Side-chain requirements for a minibinder against a Brevibacterium MarR family regulator

The chemical problem at this site is to cover nonpolar patches on several helices while accommodating the charged side chains that lie among them. The target is a MarR family winged helix-turn-helix transcriptional regulator from Brevibacterium, possibly one domain of it, and the binder is a helical protein of 65 residues. Nothing here is measured in the laboratory, and every structure and outcome is a computed prediction.

Target sequence: MPHGDQMYPEFFRLVRRMQQRHAQLWAAGDIPITRVQFVALRTLVGKPGIEPVELARLLEIDKATLAGVLSRLEATGNIRREVVPSDRRRRLLFVTDAGRKLVADFEPVTIEINRRLFAPVSESQMRELLRLISYVADEGSE

Starting binder sequence: SVQFVMDLIRGLKKIFVNDQFVDILVELYKLTKNKELRRFIYNRLRDFNENGARKAEELIKEYGL

Predicted structure:
């Protein structure tokens, strides 16, 4: 444990506070779907016709969580599923016109959320933060 | 450790749901000497979107894996 037990746990607590602030800004942005639903939808815009197992892999979430995400997106008309003709247990995922419009309409809002979250941090300060993070990854590389 | 940074990147993905994540990963790739982290970043850029995949190939060509 570098510098005793306090430094790394405190750092991750700060990251979680940033995630909480992000969630607050998301709610204030009036985006009609959750963050995970948005990321799933946007991913499908770029990768039409993939199966749920591949989407779960790309999003790094478990299968049960994804099932709920897909059910909600389908129920609100943002995606559709097509049965694989040769294997009716398999489903291919596609975004509807409504889903594509939702991503296009709200992606700028997601960018503004991040601008607000990092408003007190200049570009040079962000670059220095990333440099310091790289040193943690490069330990023993002096 | 490199695992600490990989975990941080997973957390940042929850905040940066757009091409700002691509920008962060590209910068980290350039800054790190750690090959495991570079491979981790490459894979995530490739899988993120078309822009990320394009950036991943550019990084390997210019900086190596």
């Amino acid at each position: 444990m570098p510098h005793g037990d306090q430094m790394y746990p405190e750092f991750f607590r700060l990251v979680r506070r940033m995630q909480q602030r992000h969630a607050q800004l998301w709610a204030a942005g009036d985006i009609p779907i959750t963050r995970v639903q948005f990321v799933a939808l946007r991913t499908l815009v770029g990768k039409p016709g993939i199966e749920p197992v591949e989407l779960a892999r790309l999003l790094e979430i478990d299968k049960a969580t994804l099932a709920g995400v897909l059910s909600r997106l389908e129920a609100t008309g943002n995606i559709r599923r097509e049965v694989v003709p040769s294997d009716r247990r398999r489903r291919l995922l596609f975004v509807t016109d409504a889903g594509r419009k939702l991503v296009a309409d709200f992606e700028p809002v997601t960018i503004e959320i991040n601008r607000r979250l990092f408003a007190p941090v200049s570009e040079s300060q962000m670059r220095e933060l990333l440099r310091l993070i790289s040193y943690v990854a490069d330990e023993g590389s002096e | 450790s490199v695992q600490f940074v990989m975990d941080l990147i997973r957390g940042l993905k929850k905040i940066f749901v757009n091409d700002q994540f691509v920008d962060i990963l590209v910068e980290l790739y350039k800054l790190t000497k750690n090959k495991e982290l570079r491979r981790f970043i490459y894979n995530r850029l490739r899988d993120f979107n078309e822009n990320g995949a394009r950036k991943a190939e550019e990084l390997i060509k210019e900086y190596g894996l």

Each design mutates the parent sequence, meaning the best binder found up to that point, and is compared with it.

Design 1 combines N18S and L28F. Judged against the parent sequence, its predicted hold on the target is far looser. In the parent, loop residue N18 hydrogen-bonds to target T110 and packs against I111, while L28 in helix 2 meets target L130 and I133. The variant has no reliable pose. Serine may be too short or phenylalanine too bulky, but the effects cannot be separated.

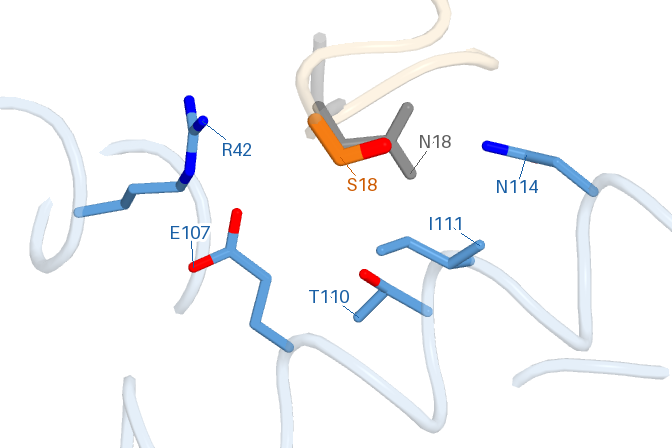
N18S near target T110 and I111, with the old side chain in gray, the new one in orange and target residues in blue. Dashes in these pictures mark polar contacts in a single prediction; only those that persist from model to model count as bonds in the text.

Design 2 places V5D in the binder, and is likely a much poorer binder than its parent. V5 in helix 1 rests against target I133, V136 and A137. No dependable complex emerges with aspartate, plausibly because burying a charge on this nonpolar patch is costly.

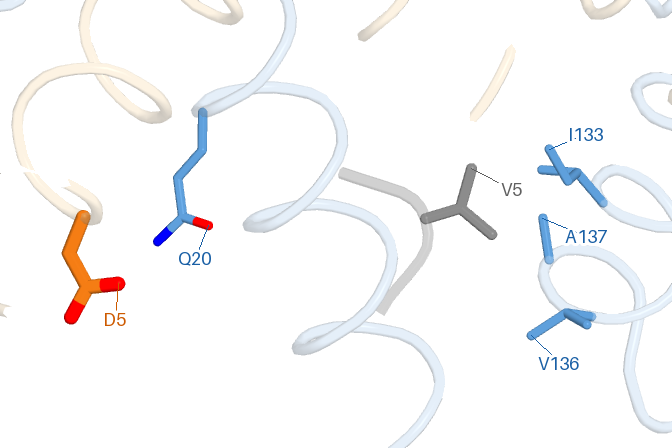
V5D overlaid on the parent pose, with target I133, V136 and A137.

Introduced into the binder in design 3, R10K improves the predicted affinity. R10 in helix 1 only grazes target E60, and lysine keeps the positive charge but has no steady partner, so the contacts do not explain the gain. R10K enters the parent sequence.

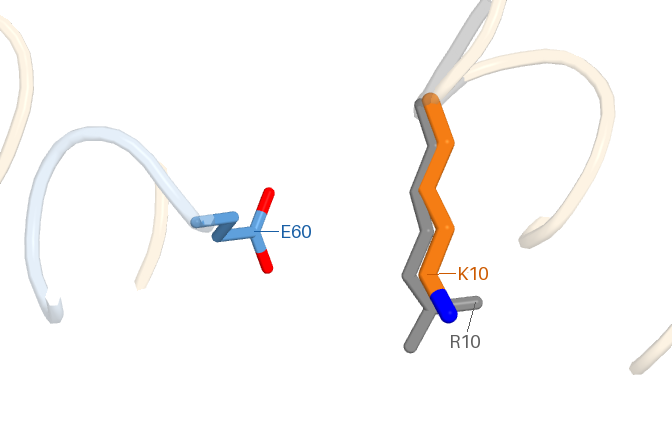
R10K beside target E60.

Design 4 pairs V17F with N49W, and its modelled hold is looser than the parent's. Loop residue V17 packs among target W26, R35, F38, V39 and T110, and phenylalanine keeps all but R35. Where N49 only brushed target R42, tryptophan packs against R42 and T43. Among other shifts, binder N18 loses target T110 and I111. The larger ring at 17 may displace its neighbor, although neither mutation is tested alone.

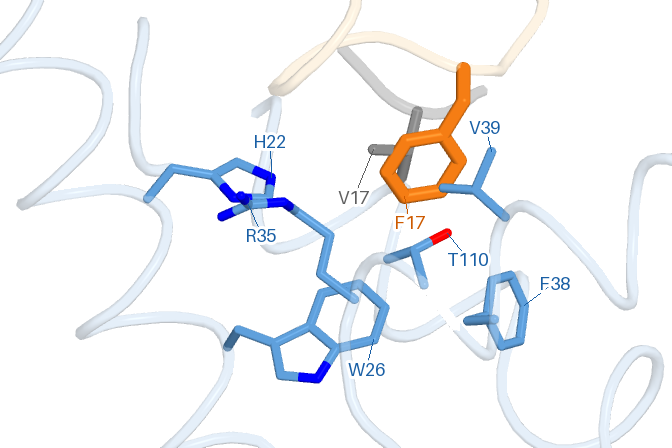
V17F among target W26, R35, F38, V39 and T110.

Design 5, with L31V, likely binds far more weakly than the parent. L31 in helix 2 lies against target L130 and R131, and the variant cannot be placed with confidence. Valine is shorter and branches close to the backbone, so it may fail to reach this surface and suit the helix less well.

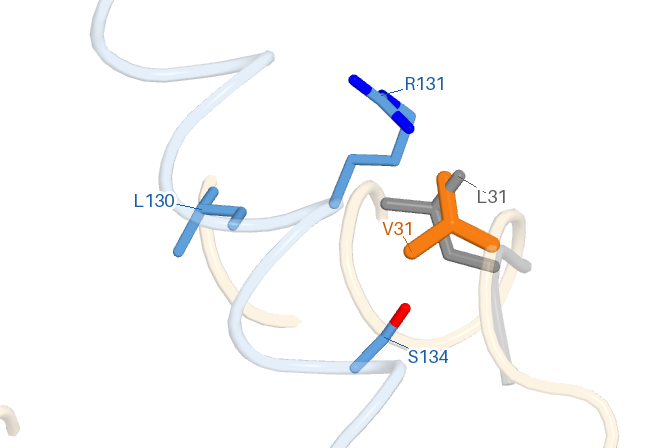
L31V near target L130, R131 and S134.

In design 6, I60K leaves the predicted affinity essentially conserved. Neither side chain at this helix 4 position contacts the target steadily, which probably explains the tolerance, although binder L8 picks up target F12. The parent is retained.

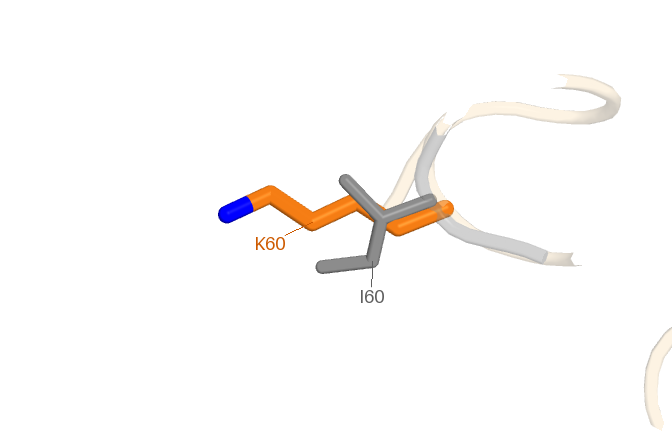
I60K, with no target residue close enough to be drawn.

Design 7 carries D19E, and its computed hold is neither firmer nor looser than the parent's. Both acids at this helix 2 position sit near the like charge of target E107, so any repulsion presumably persists. A new backbone hydrogen bond from binder F48 to target R42 brings no evident benefit, and D19 stays.

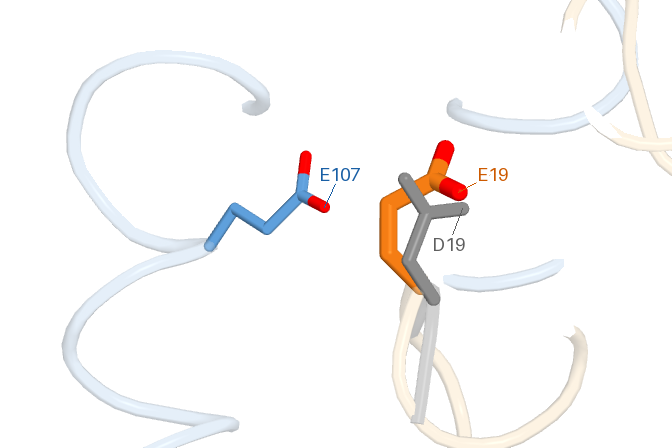
D19E beside target E107.

Design 8 introduces F48D, likely making a much poorer binder. F48 in helix 3 packs against target R42, whereas the variant has no trustworthy pose. Although aspartate could in principle pair with arginine, the result suggests that the broad face of a ring matters more here than an opposite charge.

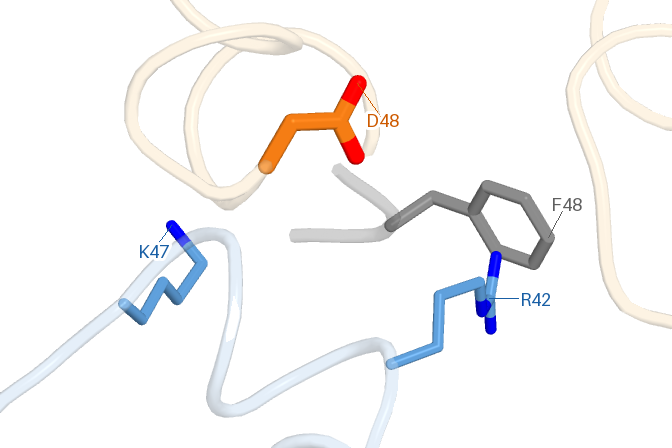
F48D overlaid on the parent pose, with target R42 and K47.

Introduced in design 9, D7S compromises the predicted affinity. D7 in helix 1 packs against target F12, and serine makes no lasting contact. The smaller side chain may cover less surface or stabilize the helix less well.

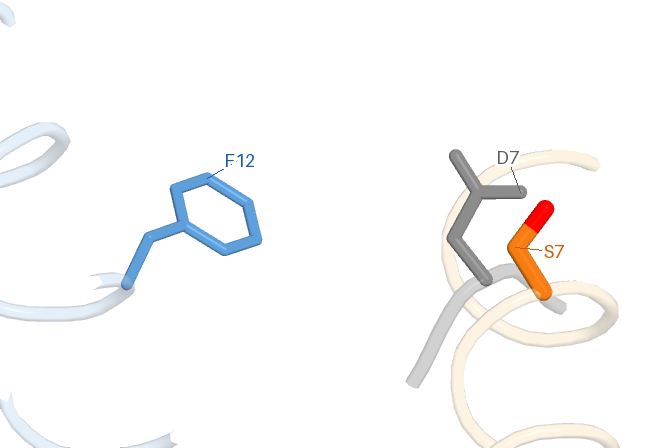
D7S beside target F12.

Design 10 carries V5L, and its modelled hold is far looser than the parent's. Leucine preserves the nonpolar character that valine presents to target I133, V136 and A137, yet no convincing complex forms. Together with V5D, this suggests that the patch selects for size and shape as well as hydrophobicity.

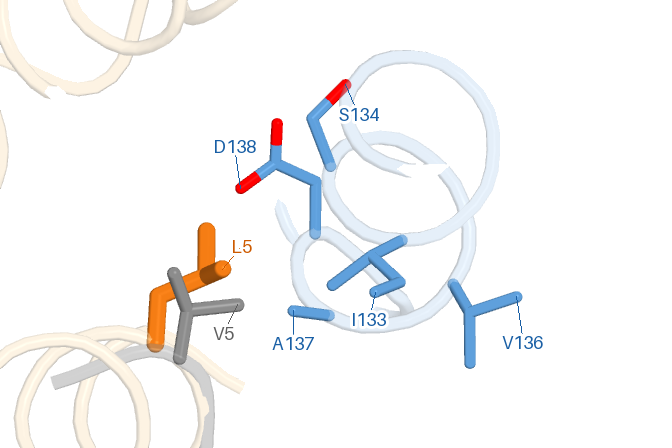
V5L near target I133, V136 and A137.

Design 11 joins N18A and Y42F, and is likely a far weaker binder. Its pose is uncertain, but alanine cannot supply the hydrogen bond that N18 makes to target T110, while Y42 in helix 3 has no steady target contact to lose. Suspicion falls on position 18, as design 1 also replaces it, though a role for Y42 in the binder's fold cannot be excluded.

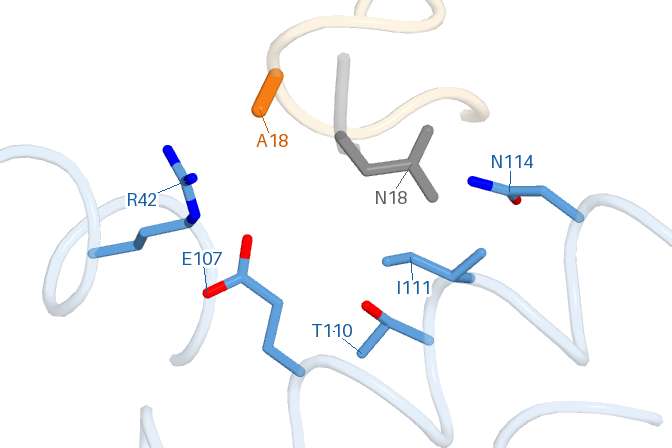
N18A near target T110, I111 and N114.

With N34R, design 12 has a predicted affinity that is about conserved. Loop residue N34 hydrogen-bonds to target A137, D138 and S141. Arginine keeps the bond to the A137 backbone, packs against D138 and gives up S141. Meanwhile, binder I15 and N18 replace Q20 as hydrogen-bond partners of target N114. These exchanges appear to balance, and the mutation is not adopted.

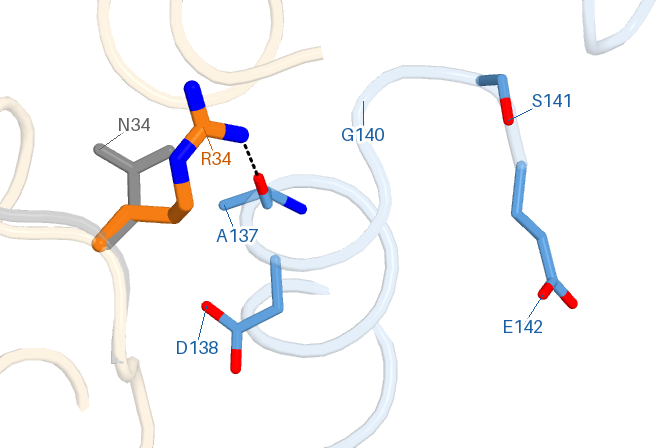
N34R near target A137, D138 and S141.

Design 13 carries K14Y, and its computed hold is firmer than the parent's. K14 in helix 1 lies against target R35, a like charge. Tyrosine instead packs on target V36 and V39 and hydrogen-bonds to the L59 backbone, which plausibly suits a nonpolar ring with a polar tip. Elsewhere, binder V2, K10 and I15 gain contacts while F4, D7 and L8 lose some, so the D7 contact with target F12 appears dispensable here. K14Y is carried forward.

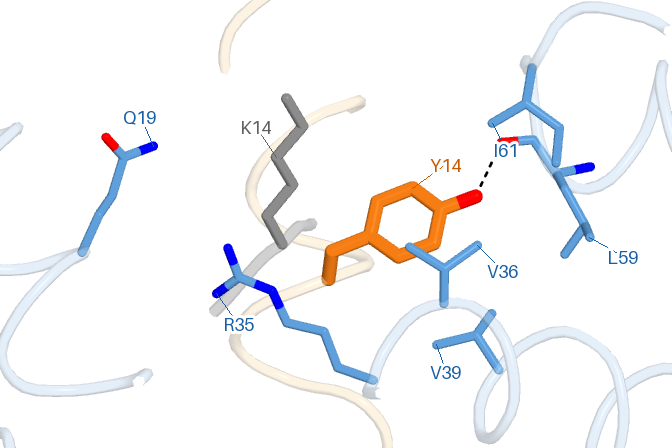
K14Y near target R35, V36, V39 and L59.

Design 14 combines F48Y and E58K, and is likely a better binder than its parent. Tyrosine retains a ring at position 48 and hydrogen-bonds to target R42, where phenylalanine only packed. Position 58 in helix 4 has no steady target contact before or after. The hydrogen bond is an attractive explanation, but the charge reversal could also contribute. Both mutations join the parent sequence.

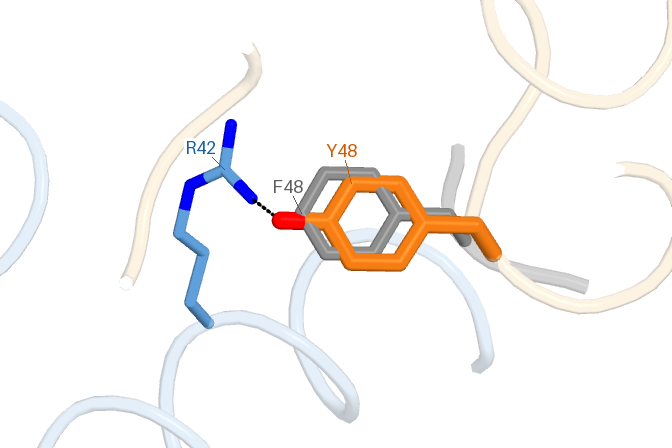
F48Y beside target R42.

Introduced in design 15, Y48D severely compromises the predicted affinity. It removes the tyrosine that bonds to target R42, and the complex becomes poorly defined. As with F48D, a short acid seems unable to stand in for an aromatic side chain.

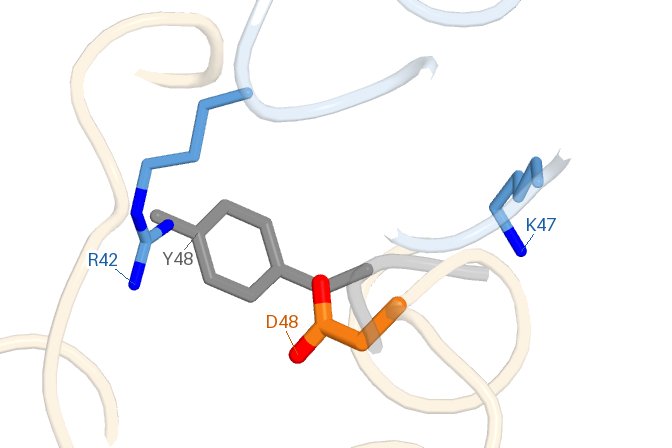
Y48D overlaid on the parent pose, with target R42 and K47.

Design 16 pairs K33H with D47M, and its modelled hold is far looser. Loop position 33 keeps its backbone hydrogen bond to target D138. In helix 3, methionine packs on target L58 and L59 but forfeits the salt bridge to R57 and the backbone bond to K47 that aspartate made. Binder K13 also loses target V39, while F4, D7 and L8 gain packing. The missing salt bridge is a plausible cause, although D47M is not isolated.

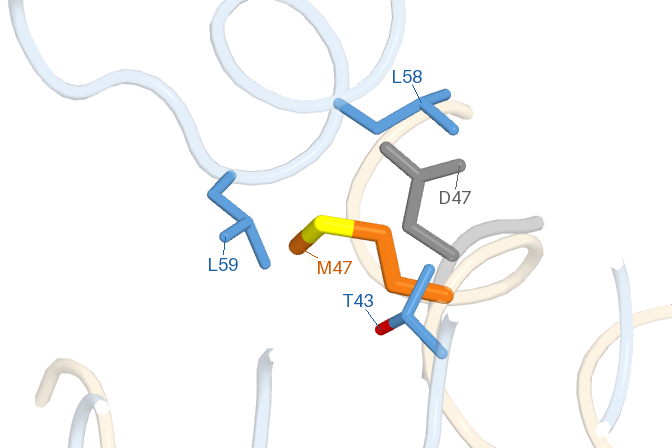
D47M near target T43, L58 and L59, with the parent binder overlaid on the variant's pose.

Design 17, with E27L and Y48F, is likely a much poorer binder than its parent. In the parent, E27 in helix 2 forms a salt bridge with target R127 and packs against it and L130, while Y48 bonds to target R42. The new side chains can make neither polar interaction, and no reliable pose results. Earlier parents accommodate F48, which points toward E27L without establishing its share.

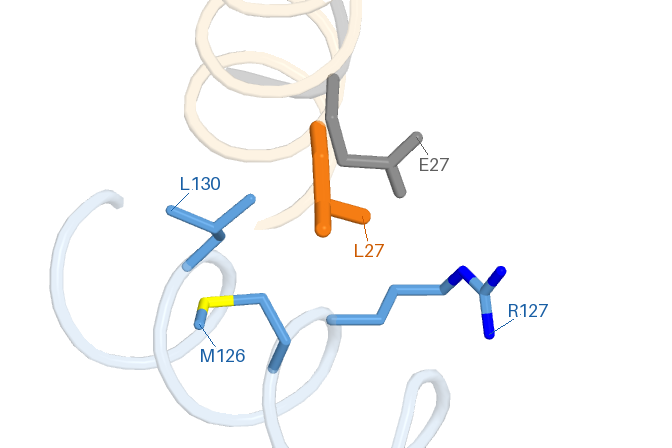
E27L overlaid on the parent pose, with target M126, R127 and L130.

The best binder overall is design 14, which carries R10K, K14Y, F48Y and E58K. Its interface is confidently modelled, and it is predicted to bind far better than the starting sequence.

Final binder sequence: SVQFVMDLIKGLKYIFVNDQFVDILVELYKLTKNKELRRFIYNRLRDYNENGARKAEKLIKEYGL

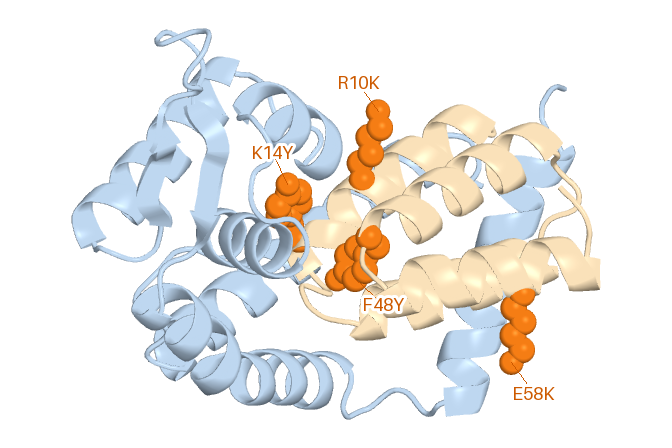
The final complex, with the target in pale blue, the binder in pale orange and side chains that differ from the start as orange spheres.

The predictions favor closely fitted nonpolar side chains along the target helix running from L130 to A137, with valine at binder position 5 and leucine at 31. They favor tyrosine at 14, against target V36 and V39, and an aromatic ring at 48, probably best as tyrosine, against target R42. Lysine is preferred to arginine at 10, for unclear reasons. Paired mutations suggest, less firmly, keeping a compact V17 near target W26 and F38, an N18 that bonds to target T110, and the acids E27 and D47 opposite target R127 and R57. Binder positions 19, 34 and 60 tolerate the replacements tried. The changes to avoid are charge or extra bulk at 5, a shorter side chain at 31, serine at 7 and aspartate at 48.